# Side-chain swaps in a minibinder against Wallemia ribosomal protein S6

A phenylalanine, the second of an adjacent pair, projects from a largely hydrophobic helix near the N-terminus of the target, ribosomal protein S6 from Wallemia. The site also takes in a second, more polar helix and a short stretch of strand.

Target sequence: MSYDAISIIACFFQGQIKMPLYNILCVAAHYPEIAPIRELLKTTTQIINNGGGLIKNVDYWGTQTLPNKMIRHQQIYDKGDYVHMSFLASPPLLKNVNNLLKLDPRVIRWQTTKEKM

Starting binder, 66 residues: MLLVMLVEEGDAERMRRDLEYIVRFFRRNGVNVEFREDGDFMILDFDAEVERLMRVFEELEREVNQ

The two are predicted to dock like this:
């Protein structure tokens, strides 16, 4: 039996008690292929896991026409891919996640909320 | 209750084997747990209250650490 699986699950159950639950709704640039969005999700998951956080849900809500054109990184967007993530994290870890999303050129906008638990 | 794990390709076969053992242990203890994969993500879906899950997991930890 690998200690990695046991350790991950142990942290998951312990985290239910100790860490806030956050939601992020992310609006990503729409690409012809899914690979850039998958890479964004992998990178975000890696930052969360490396900081001691745990992913509870990842939902792809699809491509939508934005109600107003958005400008990000000197590009104009009228569509975006909506991705929702739910995760357990410390407040300092959430700050690191926010910094990742702020710097990522694939991210048009994002919003974090703390889940009432 | 979902747990979503990102697993690198080099670890996938070992992680799958270990998670399948864990799923069987929980099921033997009356807890419905489902395991599925989506690309590089491996997902456990625990269908029980967290207090019950933690007690069963403590039993698993004792068995594995002996």
């Amino acid at each position: 039996m690998s200690y990695d699986a046991i350790s991950i699950i142990a942290c998951f159950f312990q985290g239910q008690i100790k860490m806030p639950l956050y939601n992020i709704l992310c609006v990503a640039a729409h690409y012809p292929e899914i690979a850039p969005i998958r890479e964004l999700l992998k990178t975000t998951t890696q930052i969360i896991n490396n900081g001691g956080g745990l992913i509870k849900n990842v939902d792809y809500w699809g491509t939508q026409t934005l109600p107003n054109k958005m400008i990000r990184h000197q590009q104009i967007y009228d569509k975006g891919d909506y991705v929702h993530m739910s995760f357990l994290a410390s407040p300092p870890l959430l700050k690191n996640v926010n910094n990742l999303l702020k710097l990522d050129p694939r991210v048009i906008r994002w919003q974090t909320t703390k889940e009432k638990m | 209750m979902l747990l979503v794990m990102l697993v690198e390709e080099g670890d996938a076969e070992r992680m799958r084997r270990d998670l399948e053992y864990i799923v069987r242990f929980f099921r033997r203890n009356g807890v419905n747990v489902e395991f599925r994969e989506d690309g590089d993500f491996m997902i456990l879906d625990f269908d029980a209250e967290v207090e019950r899950l933690m007690r069963v997991f403590e039993e698993l930890e004792r068995e594995v650490n002996q």

The starting binder laid its two helices and parts of its strands against the target's N-terminal helix, while its first strand made a backbone hydrogen bond with target Ile55. Each trial altered the parent, meaning the best design up to that point, and was compared with it. All structures and outcomes here were predicted by a model, and none was checked by experiment.

Trial 1. M5I changed a first-strand methionine that rested on target Ile8, and V50L changed a second-helix valine that only grazed target Gln16. The modelled interface improved, and this variant became the parent. Binder Ile5 stayed on Ile8, while Leu50 reached target Phe13, Gln16 and Ile17. Binder Val4 also gained contact with target Asn57, and binder Ile22 with target Ala5. The longer leucine plausibly filled space that valine could not, although neither swap was tried alone.

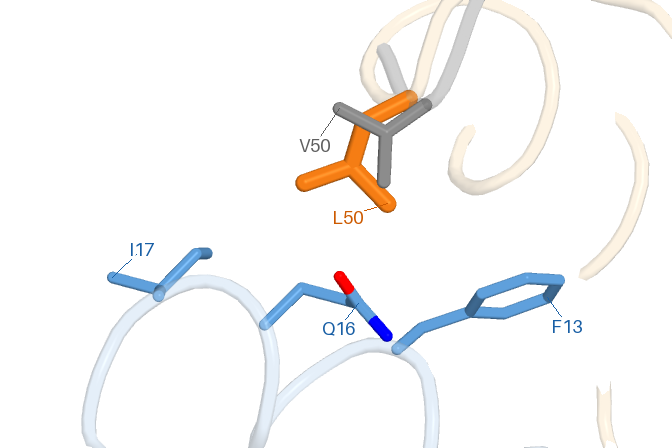
V50L beside target Phe13, Gln16 and Ile17, with the old side chain in gray, the new one in orange and target residues in blue. The close-ups each come from a single predicted structure, whose polar contacts are dashed; the discussion ignores those that don't recur across predictions.

Trial 2. L6K replaced a first-strand leucine that lay against Lys42, Thr45 and Gln46 of the target's polar helix. The variant was inferior by the score and was set aside. The model could not place it reliably, but a positive charge so near target Lys42 is a likely liability.

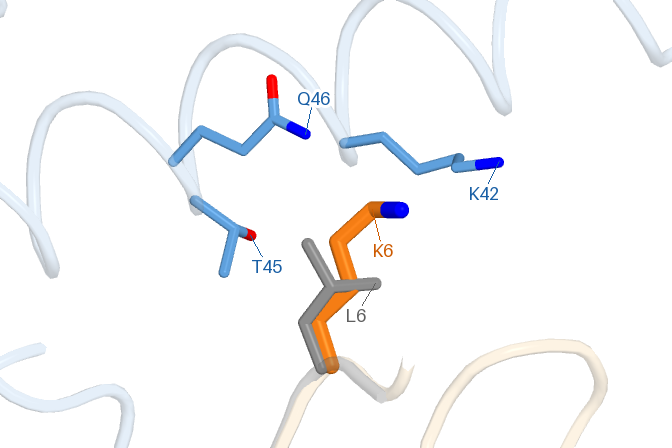
L6K laid onto the parent's pose, with target Lys42, Thr45 and Gln46.

Trial 3. L6F put an aromatic ring in place of the same leucine, and D40M removed a loop aspartate that formed a salt bridge with target Lys42. The pair was predicted to weaken binding greatly, so the parent stood. No dependable pose emerged. Crowding by the ring, loss of the charge pair, or both could have been responsible.

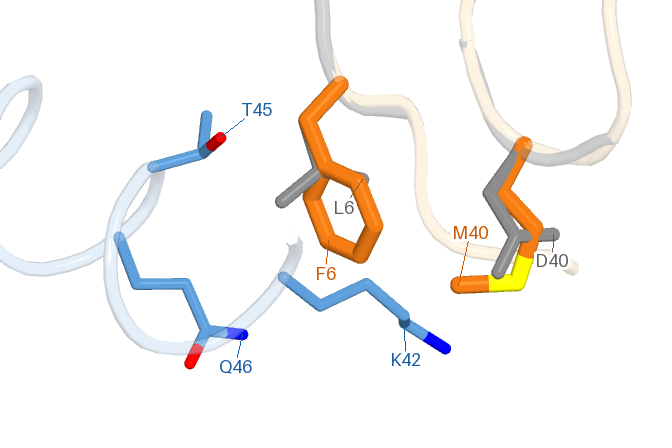
L6F and D40M laid onto the parent's pose, with target Lys42, Thr45 and Gln46.

Trial 4. M1Y altered the binder's first residue, which touched target Phe12 and Gln16, and L53S altered a second-helix leucine that touched target Phe13. By the model, this variant was less likely to bind, and it was dropped. Its placement was uncertain. Serine may have left Phe13 less covered, or the rigid tyrosine may have fitted less well than a flexible methionine.

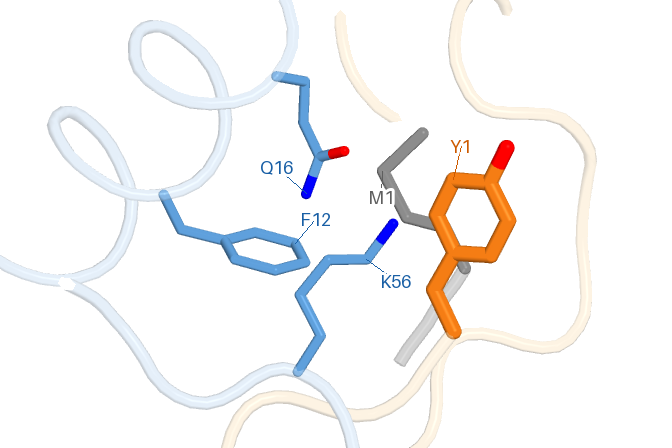
M1Y with target Phe12, Gln16 and Lys56.

Trial 5. L3H exchanged a first-strand leucine that nestled against target Ile9 and Phe12. The modelled interface deteriorated, and leucine was retained. No new contacts could be assigned with confidence, but a polar imidazole ring probably suited these hydrophobic neighbours poorly.

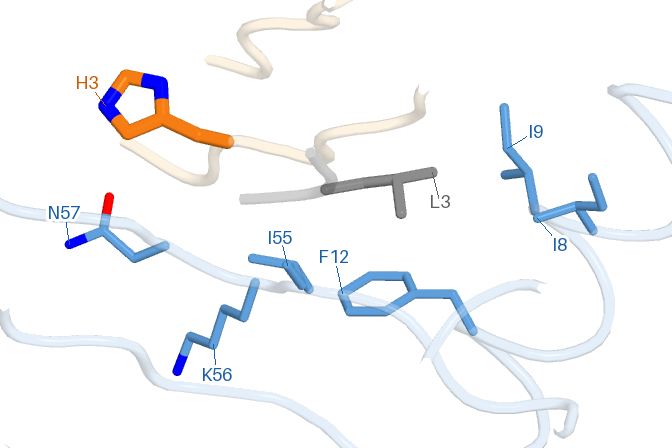
L3H with target Ile8, Ile9, Phe12 and Ile55 to Asn57.

Trial 6. V4I enlarged a first-strand valine that touched target Ile55 and Asn57 and shared a backbone hydrogen bond with Ile55. F57Y added a hydroxyl to a second-helix ring lying on target Ile6, Ile9, Ala10 and Phe13. Together they were predicted to weaken binding, and neither was kept. Both added bulk where room may have been short, but without a trustworthy pose or separate trials the cause remained open.

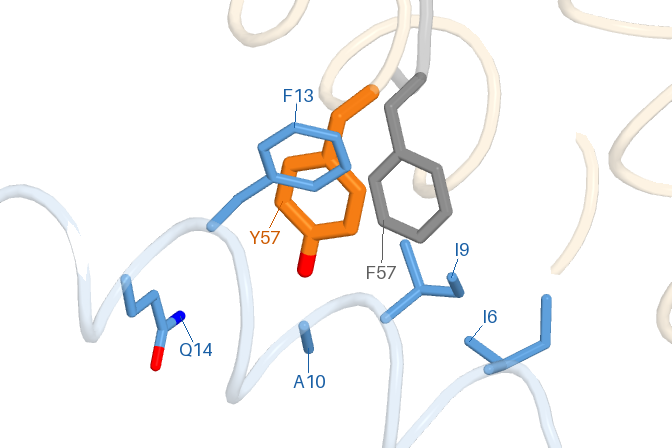
F57Y with target Ile6, Ile9, Ala10, Phe13 and Gln14.

Trial 7. M15Y replaced a first-helix methionine in contact with target Ala5, and L50E replaced the leucine that covered target Phe13, Gln16 and Ile17. The result was far inferior by the score and was discarded. The model settled on no clear arrangement. Burying a carboxylate against Phe13 and Ile17 would be expected to cost much, though the bulky tyrosine may have contributed.

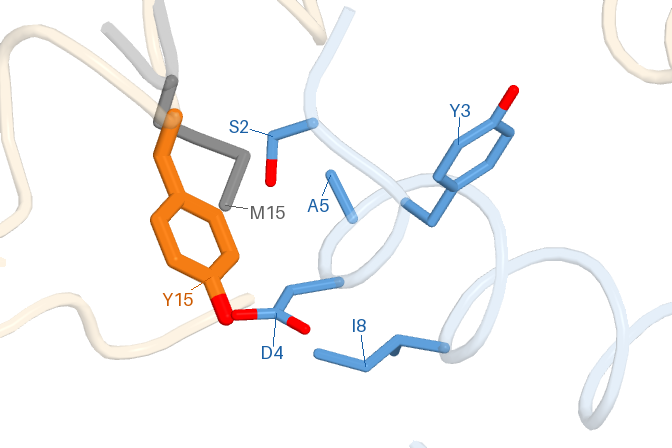
M15Y with target Ser2, Tyr3, Asp4, Ala5 and Ile8.

Trial 8. L6M changed the leucine on target Lys42, Thr45 and Gln46, while L50A shortened the one on target Phe13, Gln16 and Ile17. The modelled interface deteriorated sharply, and both leucines stayed. The pose was unresolved. Alanine presumably fell short of the patch that binder Leu50 had reached, but its effect could not be separated from that of the methionine.

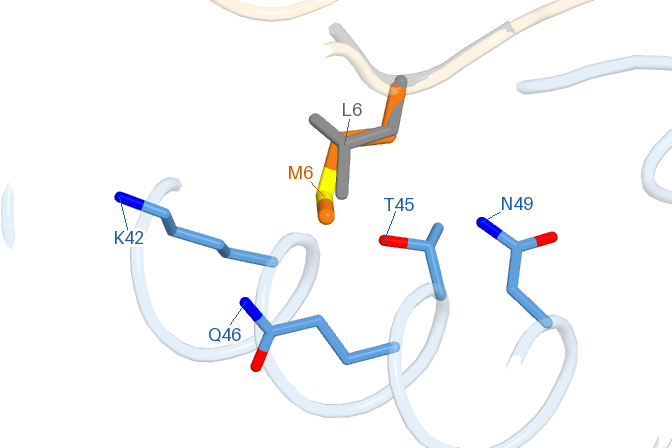
L6M with target Lys42, Thr45, Gln46 and Asn49.

Trial 9. L3V put a smaller aliphatic residue in place of the leucine touching target Ile9 and Phe12. Predicted binding was essentially unchanged, and the parent was kept. Binder Val3 held Phe12 but not Ile9, and binder Val4 lost its backbone bond to target Ile55 and its contact with Asn57. Meanwhile binder Met1 reached target Phe13, and binder Asp18 gained a hydrogen bond to target Ser2. These shifts may have cancelled. Position 3 seemed to accept a smaller hydrophobic group more readily than histidine.

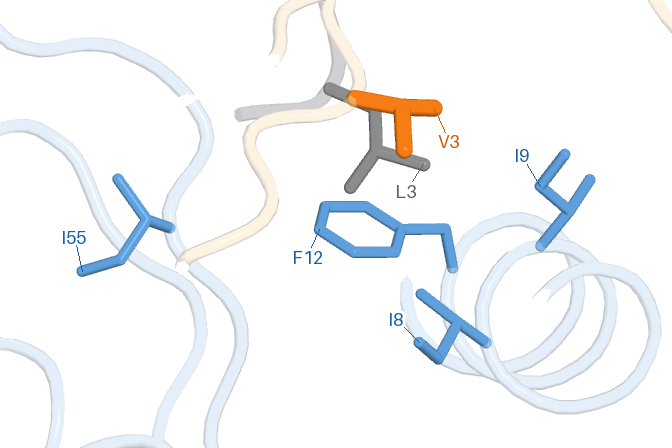
L3V with target Ile8, Ile9, Phe12 and Ile55.

Trial 10. R14E reversed the charge of a first-helix arginine hydrogen-bonded to target Ser2, and M54R replaced a second-helix methionine resting on target Phe13 and Ile17. The model judged the variant much less likely to bind, and it went no further. No reliable complex was obtained. Arginine would bring charge onto a hydrophobic patch, and glutamate might be repelled by target Asp4, so either swap could have been the cause.

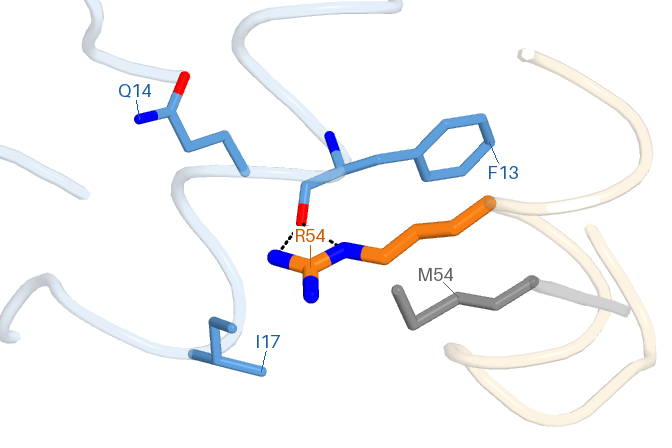
M54R with target Phe13, Gln14 and Ile17.

Trial 11. F57Q substituted an amide for the second-helix ring that lay on target Ile6, Ile9, Ala10 and Phe13. The modelled interface improved greatly, and the swap was carried forward. Binder Gln57 formed a hydrogen bond to the backbone of Ile6 while still touching Ala10 and Phe13. Binder Val64 took over from Leu60 on target Ile6, and binder Met1 and Phe46 gained target Phe13 and Ile9, respectively. A slimmer side chain with a hydrogen-bonding tip probably let the helices settle together better than an aromatic ring did.

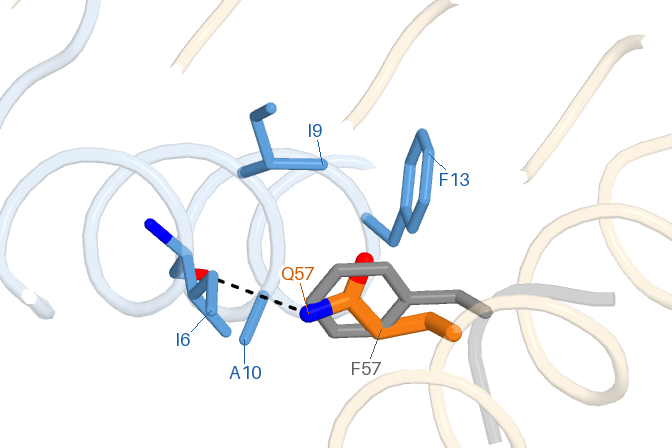
F57Q with target Ile6, Ile9, Ala10 and Phe13.

Trial 12. V4P replaced the valine that paired with the backbone of target Ile55 and also touched Asn57. This swap was predicted to weaken binding severely and was not adopted. The binder could not be positioned with confidence. Proline lacks a backbone NH and restricts the chain's shape, so it likely distorted the strand as well as hindering its pairing.

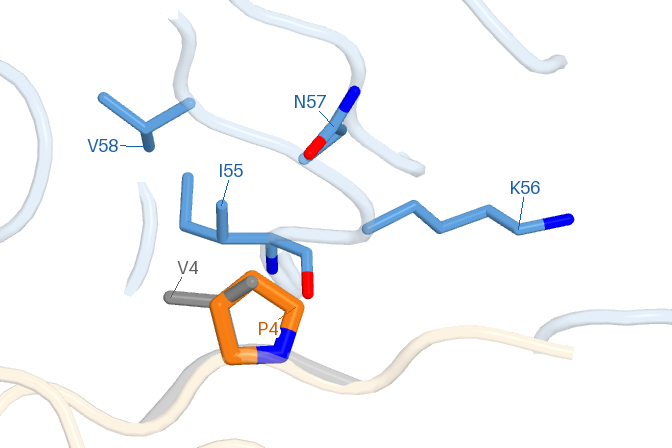
V4P laid onto the parent's pose, with target Ile55 to Val58.

Trial 13. M15K changed the methionine on target Ala5, and F46H changed a third-strand phenylalanine on target Ile9 and Phe13. By the score, the variant was markedly inferior, leaving the parent in place. Its contacts could not be established. Both swaps put polar groups against nonpolar surface, a plausible cost that could not be assigned to either alone.

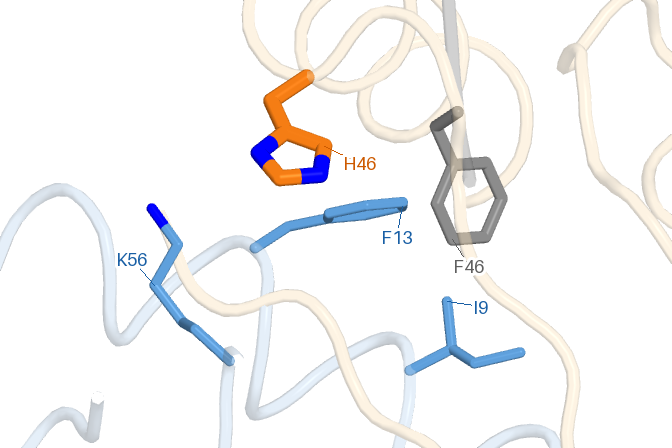
F46H laid onto the parent's pose, with target Ile9, Phe13 and Lys56.

Trial 14. V4S introduced a small hydroxyl-bearing residue in place of the valine beside target Ile55 and Asn57. It was predicted to strengthen binding greatly, and the variant became the parent. Binder Ser4 kept the contact and backbone bond with Ile55, and bonded to the backbone of target Lys56 through both its main chain and its hydroxyl. Binder Leu2 now touched target Asn57 and binder Phe41 touched target Val58, while the salt bridge from binder Asp40 to target Lys42 was lost. Serine appeared to draw the two strands into closer pairing.

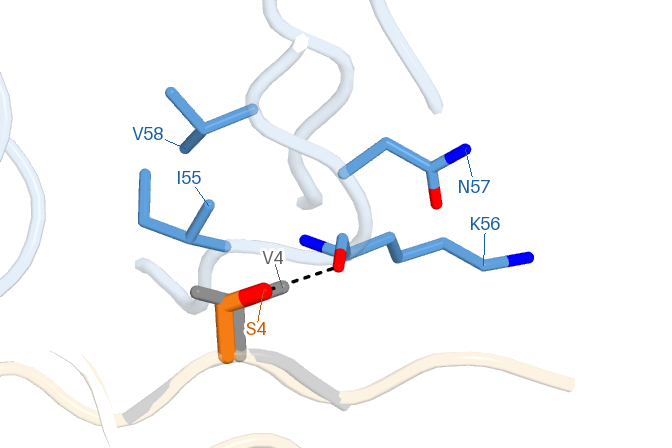
V4S with target Ile55, Lys56, Asn57 and Val58.

Trial 15. D18T replaced a first-helix aspartate that touched target Met1 and Ser2 and was hydrogen-bonded to the Ser2 backbone. Binding became far less likely, by the model, and aspartate was retained. No convincing pose was found. Threonine, branched close to the main chain, may have been unable to reach the target backbone or may have strained the binder's helix.

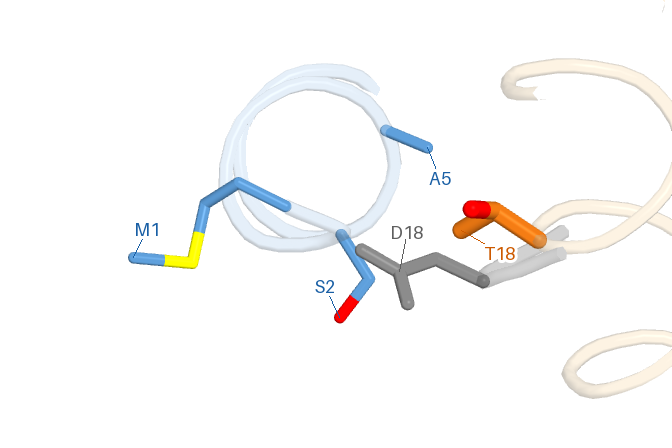
D18T with target Met1, Ser2 and Ala5.

Trial 16. D18Q exchanged the same aspartate, on target Met1 and Ser2, for a longer, neutral residue. The variant was about level with the parent by the score and did not replace it. Binder Gln18 shifted to target Ala5, touching it and bonding to its backbone, and binder Leu19 also met Ala5. This suggested that reaching the target backbone mattered more here than carrying a negative charge.

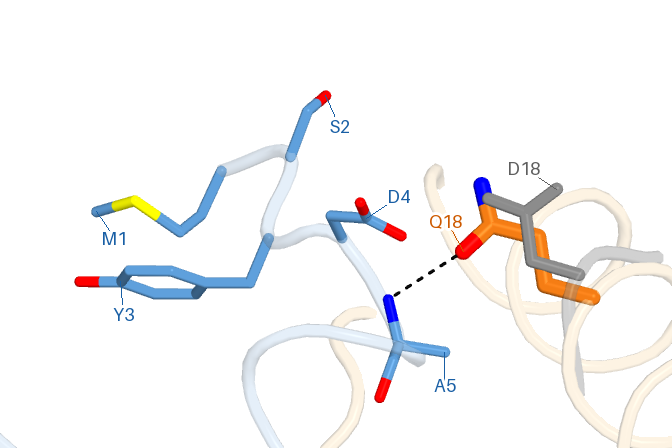
D18Q with target Met1 to Ala5.

Trial 17. S4A removed the hydroxyl from the serine bonded to target Ile55 and Lys56. The modelled interface deteriorated greatly, so serine stayed. Binder Ala4 preserved the interactions with Ile55 but lost those with Lys56, and a new hydrogen bond from binder Arg14 to target Ser2 did not compensate. Serine's advantage therefore seemed to come from its hydroxyl, since small size alone was not enough.

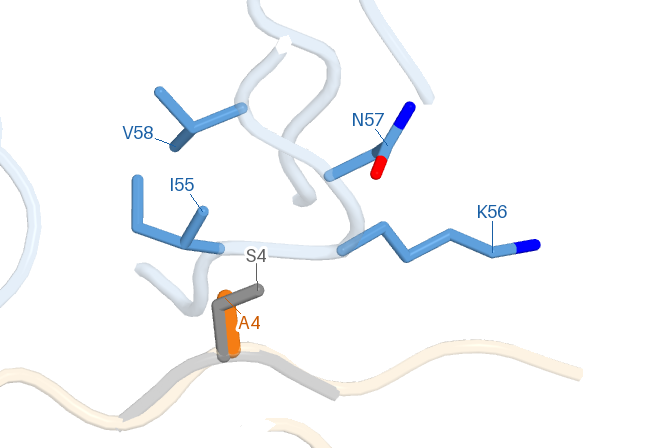
S4A with target Ile55, Lys56, Asn57 and Val58.

Trial 18. E8D shortened a loop glutamate that only brushed target Lys42 and Gln46. The prediction scarcely moved, and the parent was kept. Binder Asp8 remained at the fringe of Lys42, and binder Met1 lost contact with target Phe13. A conservative change at the rim probably had little to disturb.

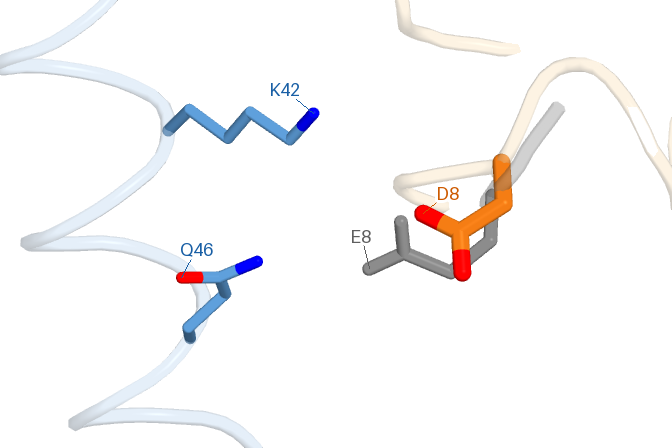
E8D with target Lys42 and Gln46.

Trial 19. L3N replaced the leucine on target Ile9 and Phe12, and S4A again replaced the serine bonded to target Ile55 and Lys56. The combination was predicted to weaken binding substantially and was rejected. Binder Asn3 touched only Phe12, binder Ile22 also left Ile9, and the bonds to Lys56 disappeared. Because S4A alone had caused a large decline, any added cost of asparagine was unclear.

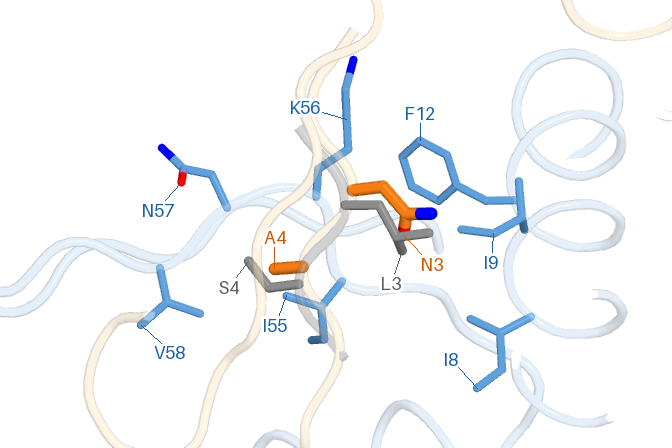
L3N and S4A with target Ile8, Ile9, Phe12 and Ile55 to Val58.

The best design overall was that of trial 14, carrying V4S, M5I, V50L and F57Q. It was far superior to the start by the score, and its interface was predicted with confidence.

Final binder: MLLSILVEEGDAERMRRDLEYIVRFFRRNGVNVEFREDGDFMILDFDAELERLMRVQEELEREVNQ

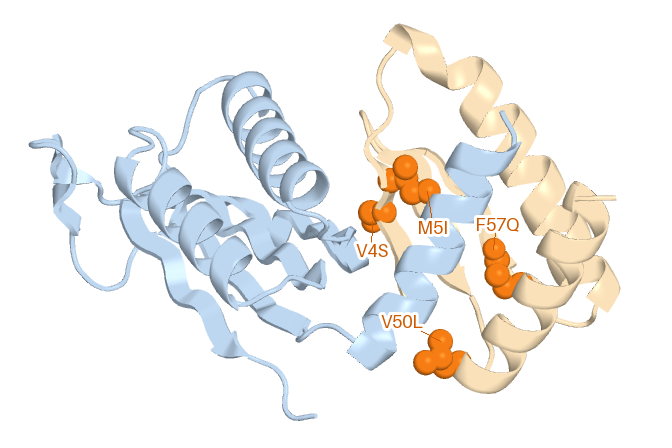
The whole final complex, with the target in pale blue, the binder in pale orange and side chains that differ from the start as orange spheres.

Against this target, the predictions favored a hydrophobic cover for the N-terminal helix. Target Phe13 was its centre, surrounded by binder Met1, Phe26, Phe46, Leu50, Leu53 and Met54, while binder Leu3, Ile22 and Leu44 covered target Ile9. Binder position 3 accepted leucine or valine, and leucine remained the preferred residue at position 6, against the polar helix.

They also favored polar side chains that could reach the target's backbone: serine at binder position 4, glutamine at 57, and aspartate or glutamine at 18. The salt bridge to target Lys42 appeared dispensable. Single swaps argued against proline or alanine at binder position 4, histidine at 3, lysine at 6 and threonine at 18. Paired swaps suggested, less firmly, avoiding charged or much smaller side chains in the hydrophobic cluster around target Phe13.